The surface this binder covers is a set of strands and neighboring loops on a YtkA-like domain-containing protein from unclassified Betaproteobacteria. It offers nonpolar side chains, exposed backbone and several charges. All structures here are predictions, and every change in binding is a computational model's judgment of them, not a measurement.

The target: MVRILPLLLLVVSSPLPAQATQAELRCRLTATDYVYDCSIKLARGGKPLQGLGVTVGADMPSMPMAHALKPVQAKPGKSPGDYEAKLDLEMLGEWAVKLTLRGPVTDQLVLLYDFDERGARPVTRSGKPPRR

The starting design, an 86-residue minibinder: GYGKGELIDPDGYEYEADAILMDDDIYHVIVFDATEEELAKLAAYLSDGSEVSLIVNDEDEESEYKVKITDLSKLAPNALVKAIKQ

Backbone model:
Amino acid sequence: MVRILPLLLLVVSSPLPAQATQAELRCRLTATDYVYDCSIKLARGGKPLQGLGVTVGADMPSMPMAHALKPVQAKPGKSPGDYEAKLDLEMLGEWAVKLTLRGPVTDQLVLLYDFDERGARPVTRSGKPPRR
Amino acid sequence: GYGKGELIDPDGYEYEADAILMDDDIYHVIVFDATEEELAKLAAYLSDGSEVSLIVNDEDEESEYKVKITDLSKLAPNALVKAIKQ
Repeated sequence: MVRILPLLLLVVSSPLPAQATQAELRCRLTATDYVYDCSIKLARGGKPLQGLGVTVGADMPSMPMAHALKPVQAKPGKSPGDYEAKLDLEMLGEWAVKLTLRGPVTDQLVLLYDFDERGARPVTRSGKPPRR
Repeated sequence: GYGKGELIDPDGYEYEADAILMDDDIYHVIVFDATEEELAKLAAYLSDGSEVSLIVNDEDEESEYKVKITDLSKLAPNALVKAIKQ
């Protein structure tokens, strides 16, 4: 006589932050010096964040308050979760780009990017100090 | 204010970071080049409420705070950690 034991399905969920926000900035220098056409891709938990109001500000960490960008309102891009803004940075170098999100999601993000004639790239620090 | 710094977790592991003071006790911390393992540890501290140490160097002044992580965002290759001073 074979008894069928119900197999209890243990779903092990990782302790992840619910709906982690993801942001990516891509910029291309325009024909006007220091003026970039930028696209911003926003997602949460892998899903595009559509219908946001997005205000884009920036300042230079090396010279805060001296070159703060007047905040601009991004426009919706062609695809869900895409937003577009024109940034007039006045100079090249490292910028802390500040995104203020309003609407279905309220959030504030800071992205550290290096801007040059080839575009914008996230700032990295490849030489992390070892533990003592 | 904007400062160079580190996060130091409960095991003494150091994360290279820059810190931005947003309010009296709220920091936005940019953790550079966070690996998937590092992200998983930061997410665990967010979930369980562990205290971590934040070191901030501003204008040759070094400060150390006990903070709790309140949010984590992926800004590849970096992570944005939001933290509140205890």

Each mutant is made from, and compared with, the current lead, initially the starting design.

The first mutant combines Asp11Asn, Glu16Thr and Ile30Val. The binder's Asp11 grazes target Arg131, Glu16 rests on target Arg125 and Pro129, and Ile30 on target Leu112. It ranks far lower, with no reliable bound arrangement. The shorter side chains at 16 and 30 may reach their partners poorly.

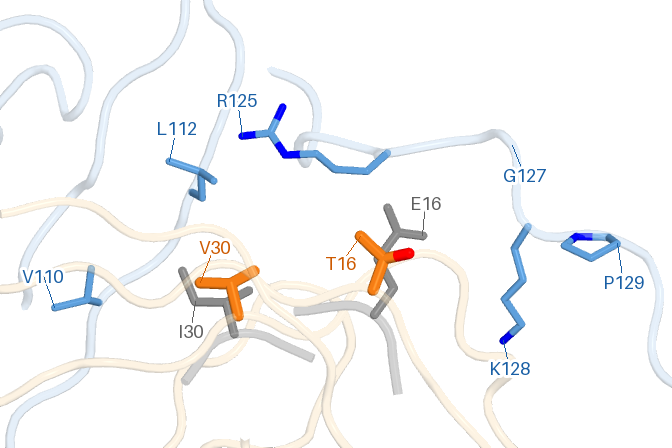
Glu16Thr and Ile30Val near target Leu112, Arg125 and Pro129, with old side chains gray, new ones orange and target residues blue. The close-ups each come from a single predicted structure, whose polar contacts are dashed; only those that persist from model to model count as bonds in the text.

Next come Ala43Met, Ala76Trp and Pro77Ala. Ala43 meets target Pro17, Ala76 skims target Pro122, and Pro77 lies against target Pro122 and Thr124. The set is predicted to be severely damaging. Docking becomes uncertain, perhaps because the loop gains bulk while losing proline's rigidity.

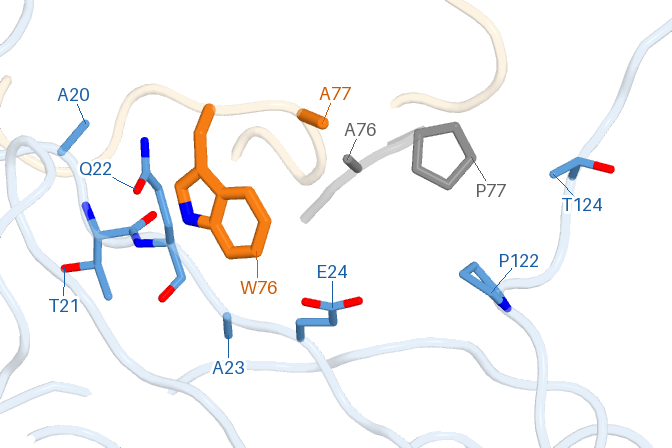
Ala76Trp and Pro77Ala laid onto the earlier pose, near target Ala23, Pro122 and Thr124.

Gly5Ala, His28Gln and Leu75Asn alter three binder strands. Gly5 has no lasting contact, His28 leans on target Gln108, and Leu75 on target Ala23 and Leu111. This mutant is expected to enhance affinity greatly and becomes the current lead. Ala5 stays clear, while Gln28 touches target Val110 and hydrogen-bonds to its backbone. Asn75 still meets target Leu111, adds contact with target Tyr113, and hydrogen-bonds to that tyrosine and the target's Ala23 backbone. Amides can both donate and accept hydrogen bonds, which probably suits these exposed strands, though no edit is tested alone.

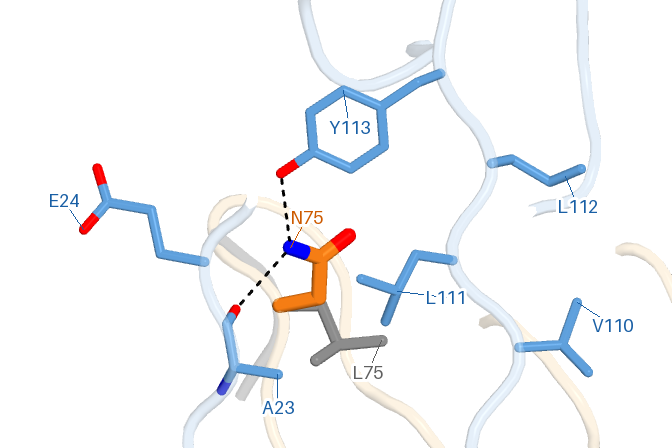
Leu75Asn beside target Ala23, Leu111 and Tyr113.

In the mutant with Glu16Asn, Tyr27Trp and Asp33Asn, Glu16 starts against target Arg125, Tyr27 has no regular partner, and Asp33 touches target Thr124 and bonds to the Arg125 backbone. It ranks higher, so all three edits carry forward. Asn16 now hydrogen-bonds to that backbone, Asn33 keeps only Thr124, and Trp27 stays off the target. The binder's Tyr2 also gains a hydrogen bond to Arg125, and its Asp18 lies closer against that arginine. A better fit around Arg125 may explain the gain.

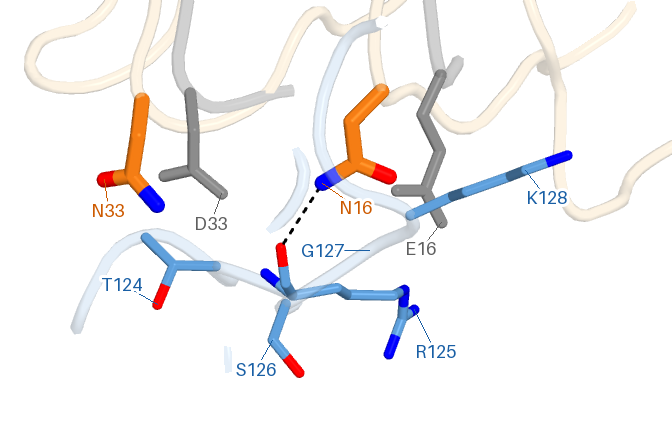
Asp33Asn and Glu16Asn beside target Thr124 and Arg125.

Asn16His, Asp18Tyr and Asn75Val replace the backbone bond and the salt bridge to target Arg125, along with the bonds to target Ala23 and Tyr113. The combination is computed to be unfavorable. His16 only brushes target Gly127, Tyr18 settles on target Pro61 and Leu112, and Val75 retains just target Leu111. Added nonpolar contact apparently cannot repay the lost polar bonds.

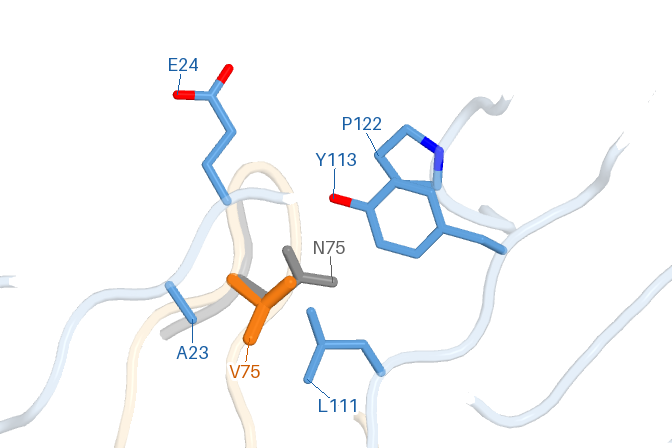
Asn75Val near target Ala23, Leu111 and Tyr113.

Now take Asn33Asp, Leu46Gln and Asn75Leu. Asn33 sits on target Thr124, Leu46 grazes target Pro17, and Asn75 links target Ala23 and Tyr113. Affinity is expected to fall sharply. Asp33 makes only glancing contact and Gln46 none. Leu75 fits against target Ala23 and Leu111, but its side chain cannot hydrogen-bond, a likely part of the cost.

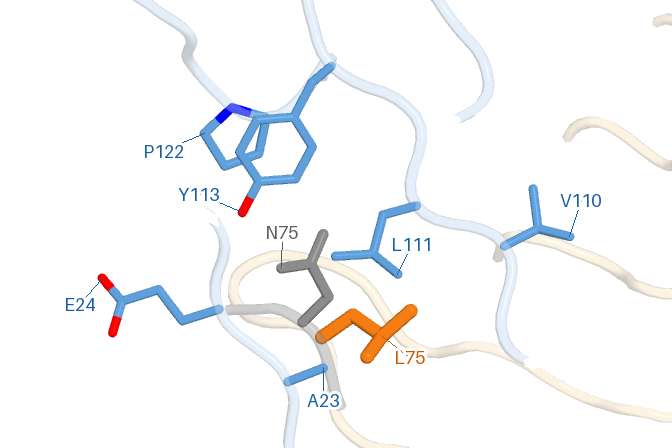
Asn75Leu near target Ala23, Leu111 and Tyr113.

Tyr13Phe, Ile30Leu and Phe32Ser change residues resting on target Pro130, Leu112, and the patch formed by Leu112 and Val123 through Arg125, respectively. The mutant ranks far lower, and its placement is unresolved. Serine is probably too small to cover what the phenylalanine ring covers.

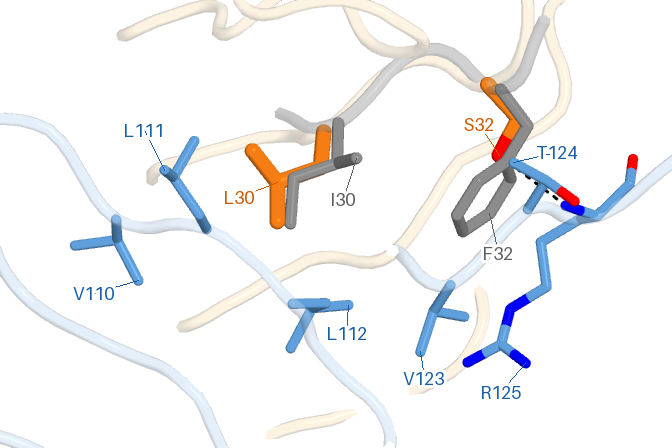
Phe32Ser and Ile30Leu near target Leu112, Val123, Thr124 and Arg125.

With Asp18Phe, Leu39Gly and Ala76Phe, the affected contacts are Asp18's salt bridge to target Arg125, Leu39's hold on target Pro15, and Ala76's light touch on target Ala23 and Pro122. The prediction is strongly unfavorable, with no dependable complex. Losing the charge pair could matter, as could placing flexible glycine in a helix.

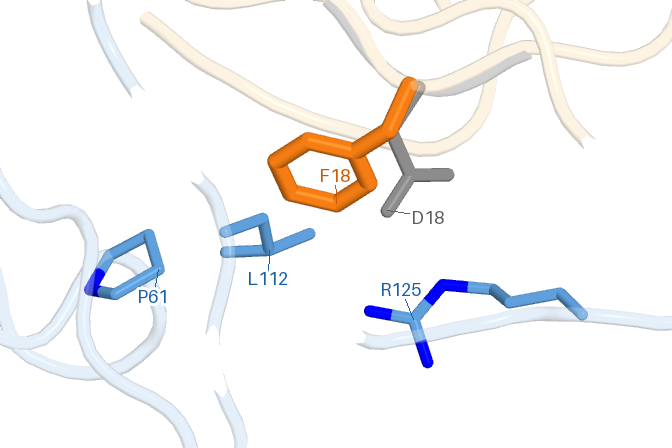
Asp18Phe laid onto the earlier pose, near target Pro61, Leu112 and Arg125.

Ser73Leu, Asn75Leu and Ala76Tyr cluster where Ser73 meets target Thr21, Asn75 bonds to target Ala23 and Tyr113, and Ala76 skims target Ala23 and Pro122. Together they are predicted to be very damaging. No convincing pose emerges, possibly because larger side chains crowd this strand as Asn75's bonds disappear.

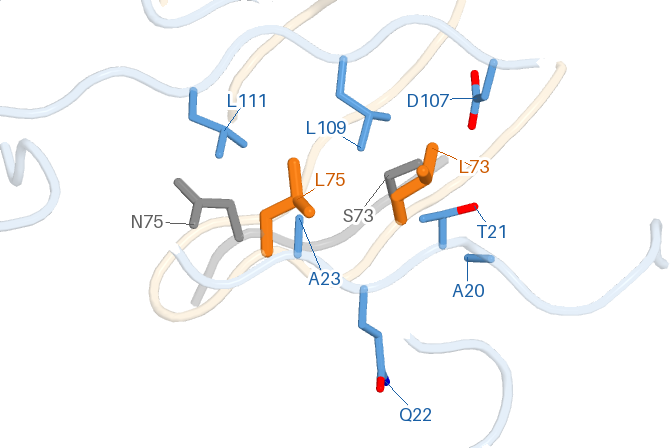
Asn75Leu and Ser73Leu near target Thr21, Ala23 and Leu111.

Asn33Gln, Ala43Arg and Leu72Ser edit residues that touch target Thr124, graze target Pro15 and Pro17, and lie on target Leu16, respectively. A large reduction in affinity is expected. The binder cannot be placed with confidence, so the cause is unclear, though Ser72 offers little to a leucine.

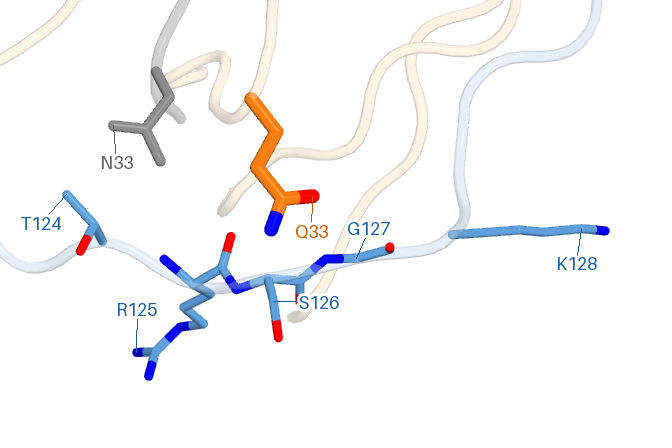
Asn33Gln laid onto the earlier pose, near target Thr124 and Arg125.

Consider Asp24Glu, Asp71Ser and Lys74Leu. Asp24 has no stable partner, Asp71 sits near the like-charged target Asp107, and Lys74 touches target Leu16 while pairing backbone to backbone with target Thr21 and Ala23. The edits are predicted to be tolerated, ranking about level, and are not kept. Glu24 and Ser71 make no lasting contact, and removing the repulsion brings no evident net gain. Leu74 keeps its predecessor's contacts and adds target Gln22, plausibly because backbone pairing needs no particular side chain.

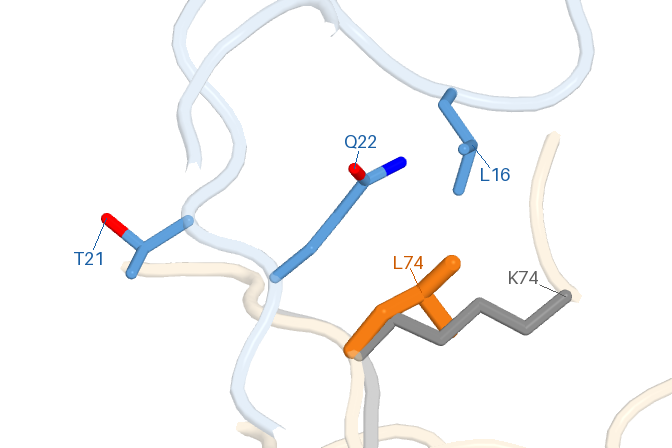
Lys74Leu beside target Leu16, Thr21 and Gln22.

Gln28Tyr, Phe32Gln and Lys82Gln come next. Gln28 bonds to the target's Val110 backbone and Phe32 covers the target's Leu112 patch, while Lys82 forms a salt bridge with target Asp107 and bonds to the target's Gln108 backbone. This mutant ranks much lower. The binder shifts: Tyr28 touches Val110 but bonds to target Lys98, Gln32 loses contact, and Gln82 only brushes Gln108. Several anchors seem to go at once.

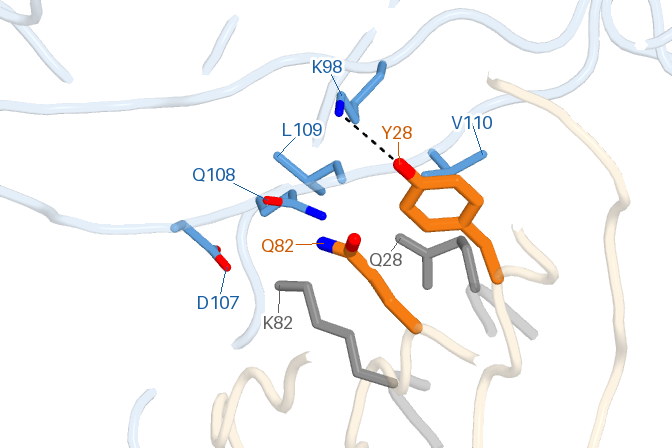
Gln28Tyr and Lys82Gln near target Lys98, Asp107, Gln108 and Val110.

Glu36Asn, Ser73Leu and Asn75Gly replace a faint contact with target Pro15, a firmer one with target Thr21, and the bonds to target Ala23 and Tyr113. They are computed to be highly unfavorable. In a shifted pose, Leu73 reaches target Thr21 and Leu109, but Asn36 and Gly75 hold nothing, and the binder's Lys74 loses its backbone bond to Ala23. Asn75 may help secure the neighboring strand pairing.

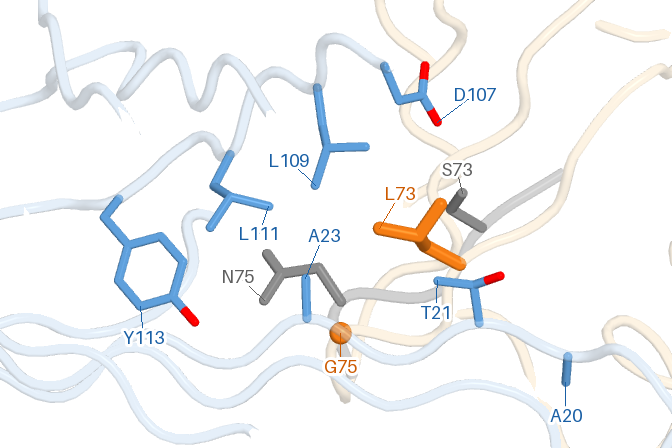
Asn75Gly and Ser73Leu near target Thr21, Ala23, Leu109 and Tyr113.

Before Asn33Thr, Lys74Arg and Leu80Lys, Asn33 touches target Thr124, Lys74 touches target Leu16 and pairs with Thr21 and Ala23, and Leu80 lies on target Leu109. The edits are expected to reduce affinity substantially. Thr33 and Lys80 keep those partners, and Arg74 keeps the pairing while trading Leu16 for target Gln22. However, the binder's Gln28 and Lys82 lose their bonds to the target backbone, perhaps disturbed by the new charge at 80.

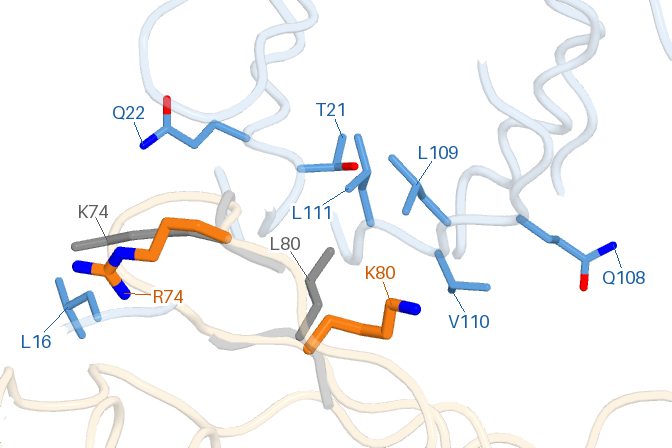
Lys74Arg and Leu80Lys near target Leu16, Thr21, Gln22 and Leu109.

Tyr2Leu, Tyr13Glu and Gln28Tyr act where Tyr2 touches target Pro61 and bonds to target Arg125, Tyr13 rests on target Pro130, and Gln28 bonds to the target's Val110 backbone. The result ranks far below the current lead. Leu2 keeps only Pro61, Glu13 disengages, and Tyr28 lies on target Lys98 and Val110 without the backbone bond. Both mutants with Tyr28 shift the pose, suggesting that the ring fits poorly here.

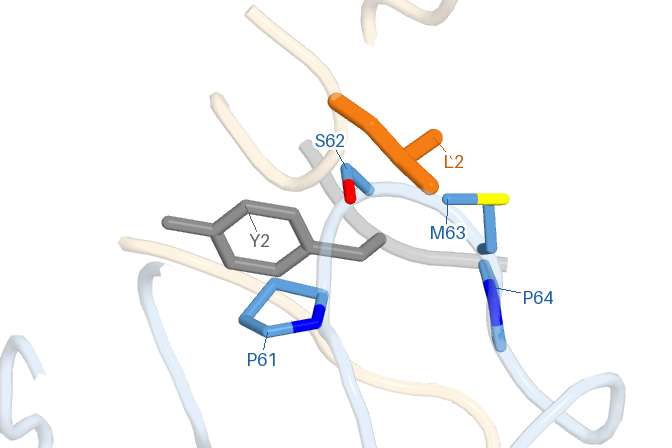
Tyr2Leu near target Pro61 and Ser62, with the old binder laid onto the new pose.

Glu36His, Leu39Ala and Leu46Trp all fall in the binder's helix, where Glu36 grazes and Leu39 rests on target Pro15, and Leu46 skims target Pro17. Predicted affinity is essentially unchanged, and the current lead stays. His36 and Ala39 lack steady partners, and Trp46 just reaches target Ala18. These helix contacts appear to contribute little.

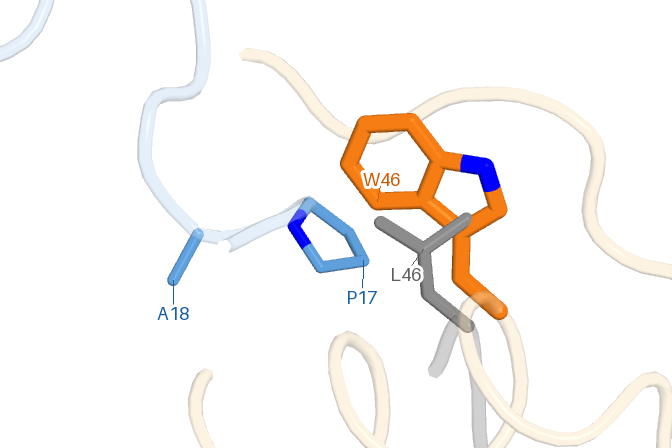
Leu46Trp near target Pro17 and Ala18.

For Ile20Ser, Phe32Tyr and Lys74Leu, the old contacts are Ile20's light ones with target Ala96, Val110 and Leu112, Phe32's with the target's Leu112 patch, and Lys74's with target Leu16, Thr21 and Ala23. The trio is predicted to be very damaging. Ser20 and Leu74 lose contact, while Tyr32 keeps target Leu112 and Arg125 but not Val123 or Thr124. Since Leu74 is tolerated in an earlier mutant, suspicion falls on the polar groups added at 20 and 32.

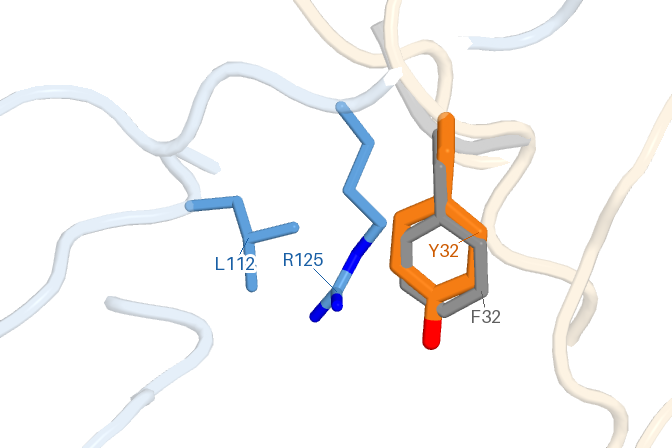
Phe32Tyr near target Leu112 and Arg125, with the old binder laid onto the new pose.

Tyr2Phe, Phe32Leu and Leu46Tyr involve Tyr2's contacts with target Pro61 and Arg125, Phe32's with the target's Leu112 patch, and Leu46's slight one with target Pro17. The mutant ranks lower. Phe2 meets target Pro61 and Leu112 but lacks the hydroxyl that bonds to Arg125, Leu32 retains only Arg125, and Tyr46 settles on Pro17. The losses at 2 and 32 probably outweigh the added contact.

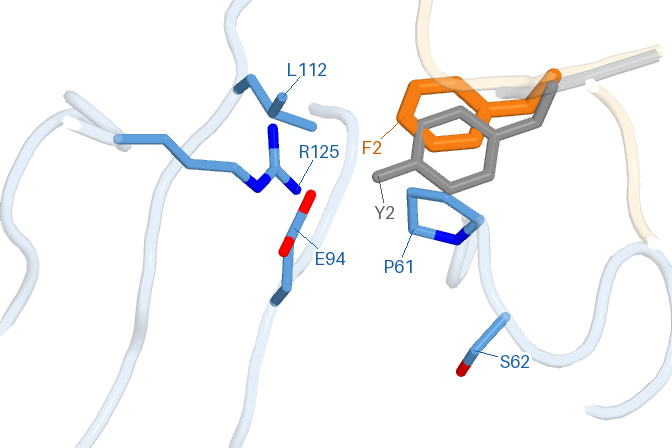
Tyr2Phe near target Pro61, Leu112 and Arg125.

Asp18Glu, Ile20Val and Leu80Glu change the salt-bridge partner of target Arg125, a light contact with target Ala96, Val110 and Leu112, and the residue on target Leu109. This is computed to be markedly unfavorable. Glu18 keeps the salt bridge but not the snug contact, and Val20 falls short. Glu80 leaves Leu109 and bonds to the target's Val110 backbone, while the binder's Gln28 switches from there to target Gln108. Again, a charge at 80 may unsettle nearby bonds.

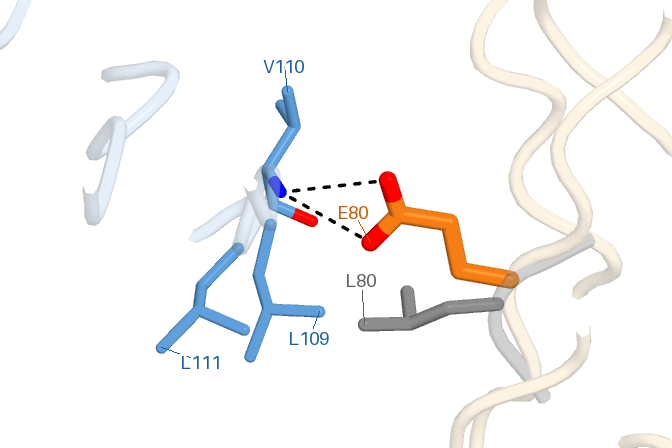
Leu80Glu beside target Leu109, Val110 and Leu111.

The best design overall carries Gly5Ala, Glu16Asn, Tyr27Trp, His28Gln, Asp33Asn and Leu75Asn. It ranks far higher than the start, with a confidently predicted interface.

Its sequence: GYGKAELIDPDGYEYNADAILMDDDIWQVIVFNATEEELAKLAAYLSDGSEVSLIVNDEDEESEYKVKITDLSKNAPNALVKAIKQ

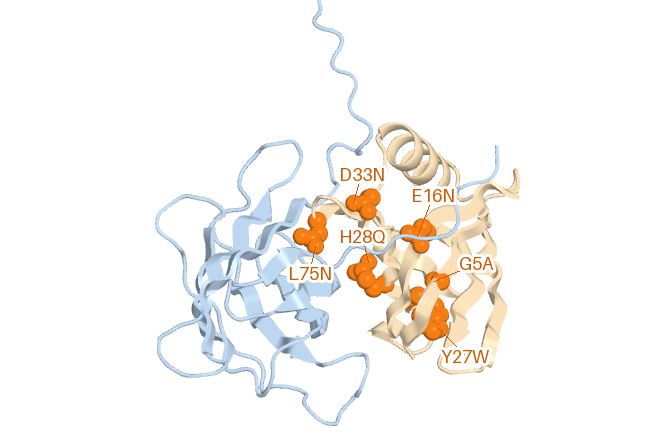
The whole final complex, target pale blue and binder pale orange, with side chains that differ from the start as orange spheres.

Although edits always come in groups, the predictions favor a consistent pattern. Amides suit the target's exposed backbone: the binder's Asn75 at Ala23 and the nearby Tyr113, Gln28 at Val110, and Asn16 at Arg125. That arginine is also served by the binder's Asp18 and the hydroxyl of Tyr2. Nonpolar side chains suit binder positions 30 and 32, especially phenylalanine at 32, over target Leu112, and position 80 over target Leu109. The binder's Lys82 supplies a charge for target Asp107, while position 74 seems to work mainly through its backbone, and helix positions 36, 39 and 46 allow some change. The predictions discourage replacing Asn75 or Phe32, putting tyrosine at 28, a charge at 80 or a large ring at 76, and trading polar bonds for extra nonpolar bulk.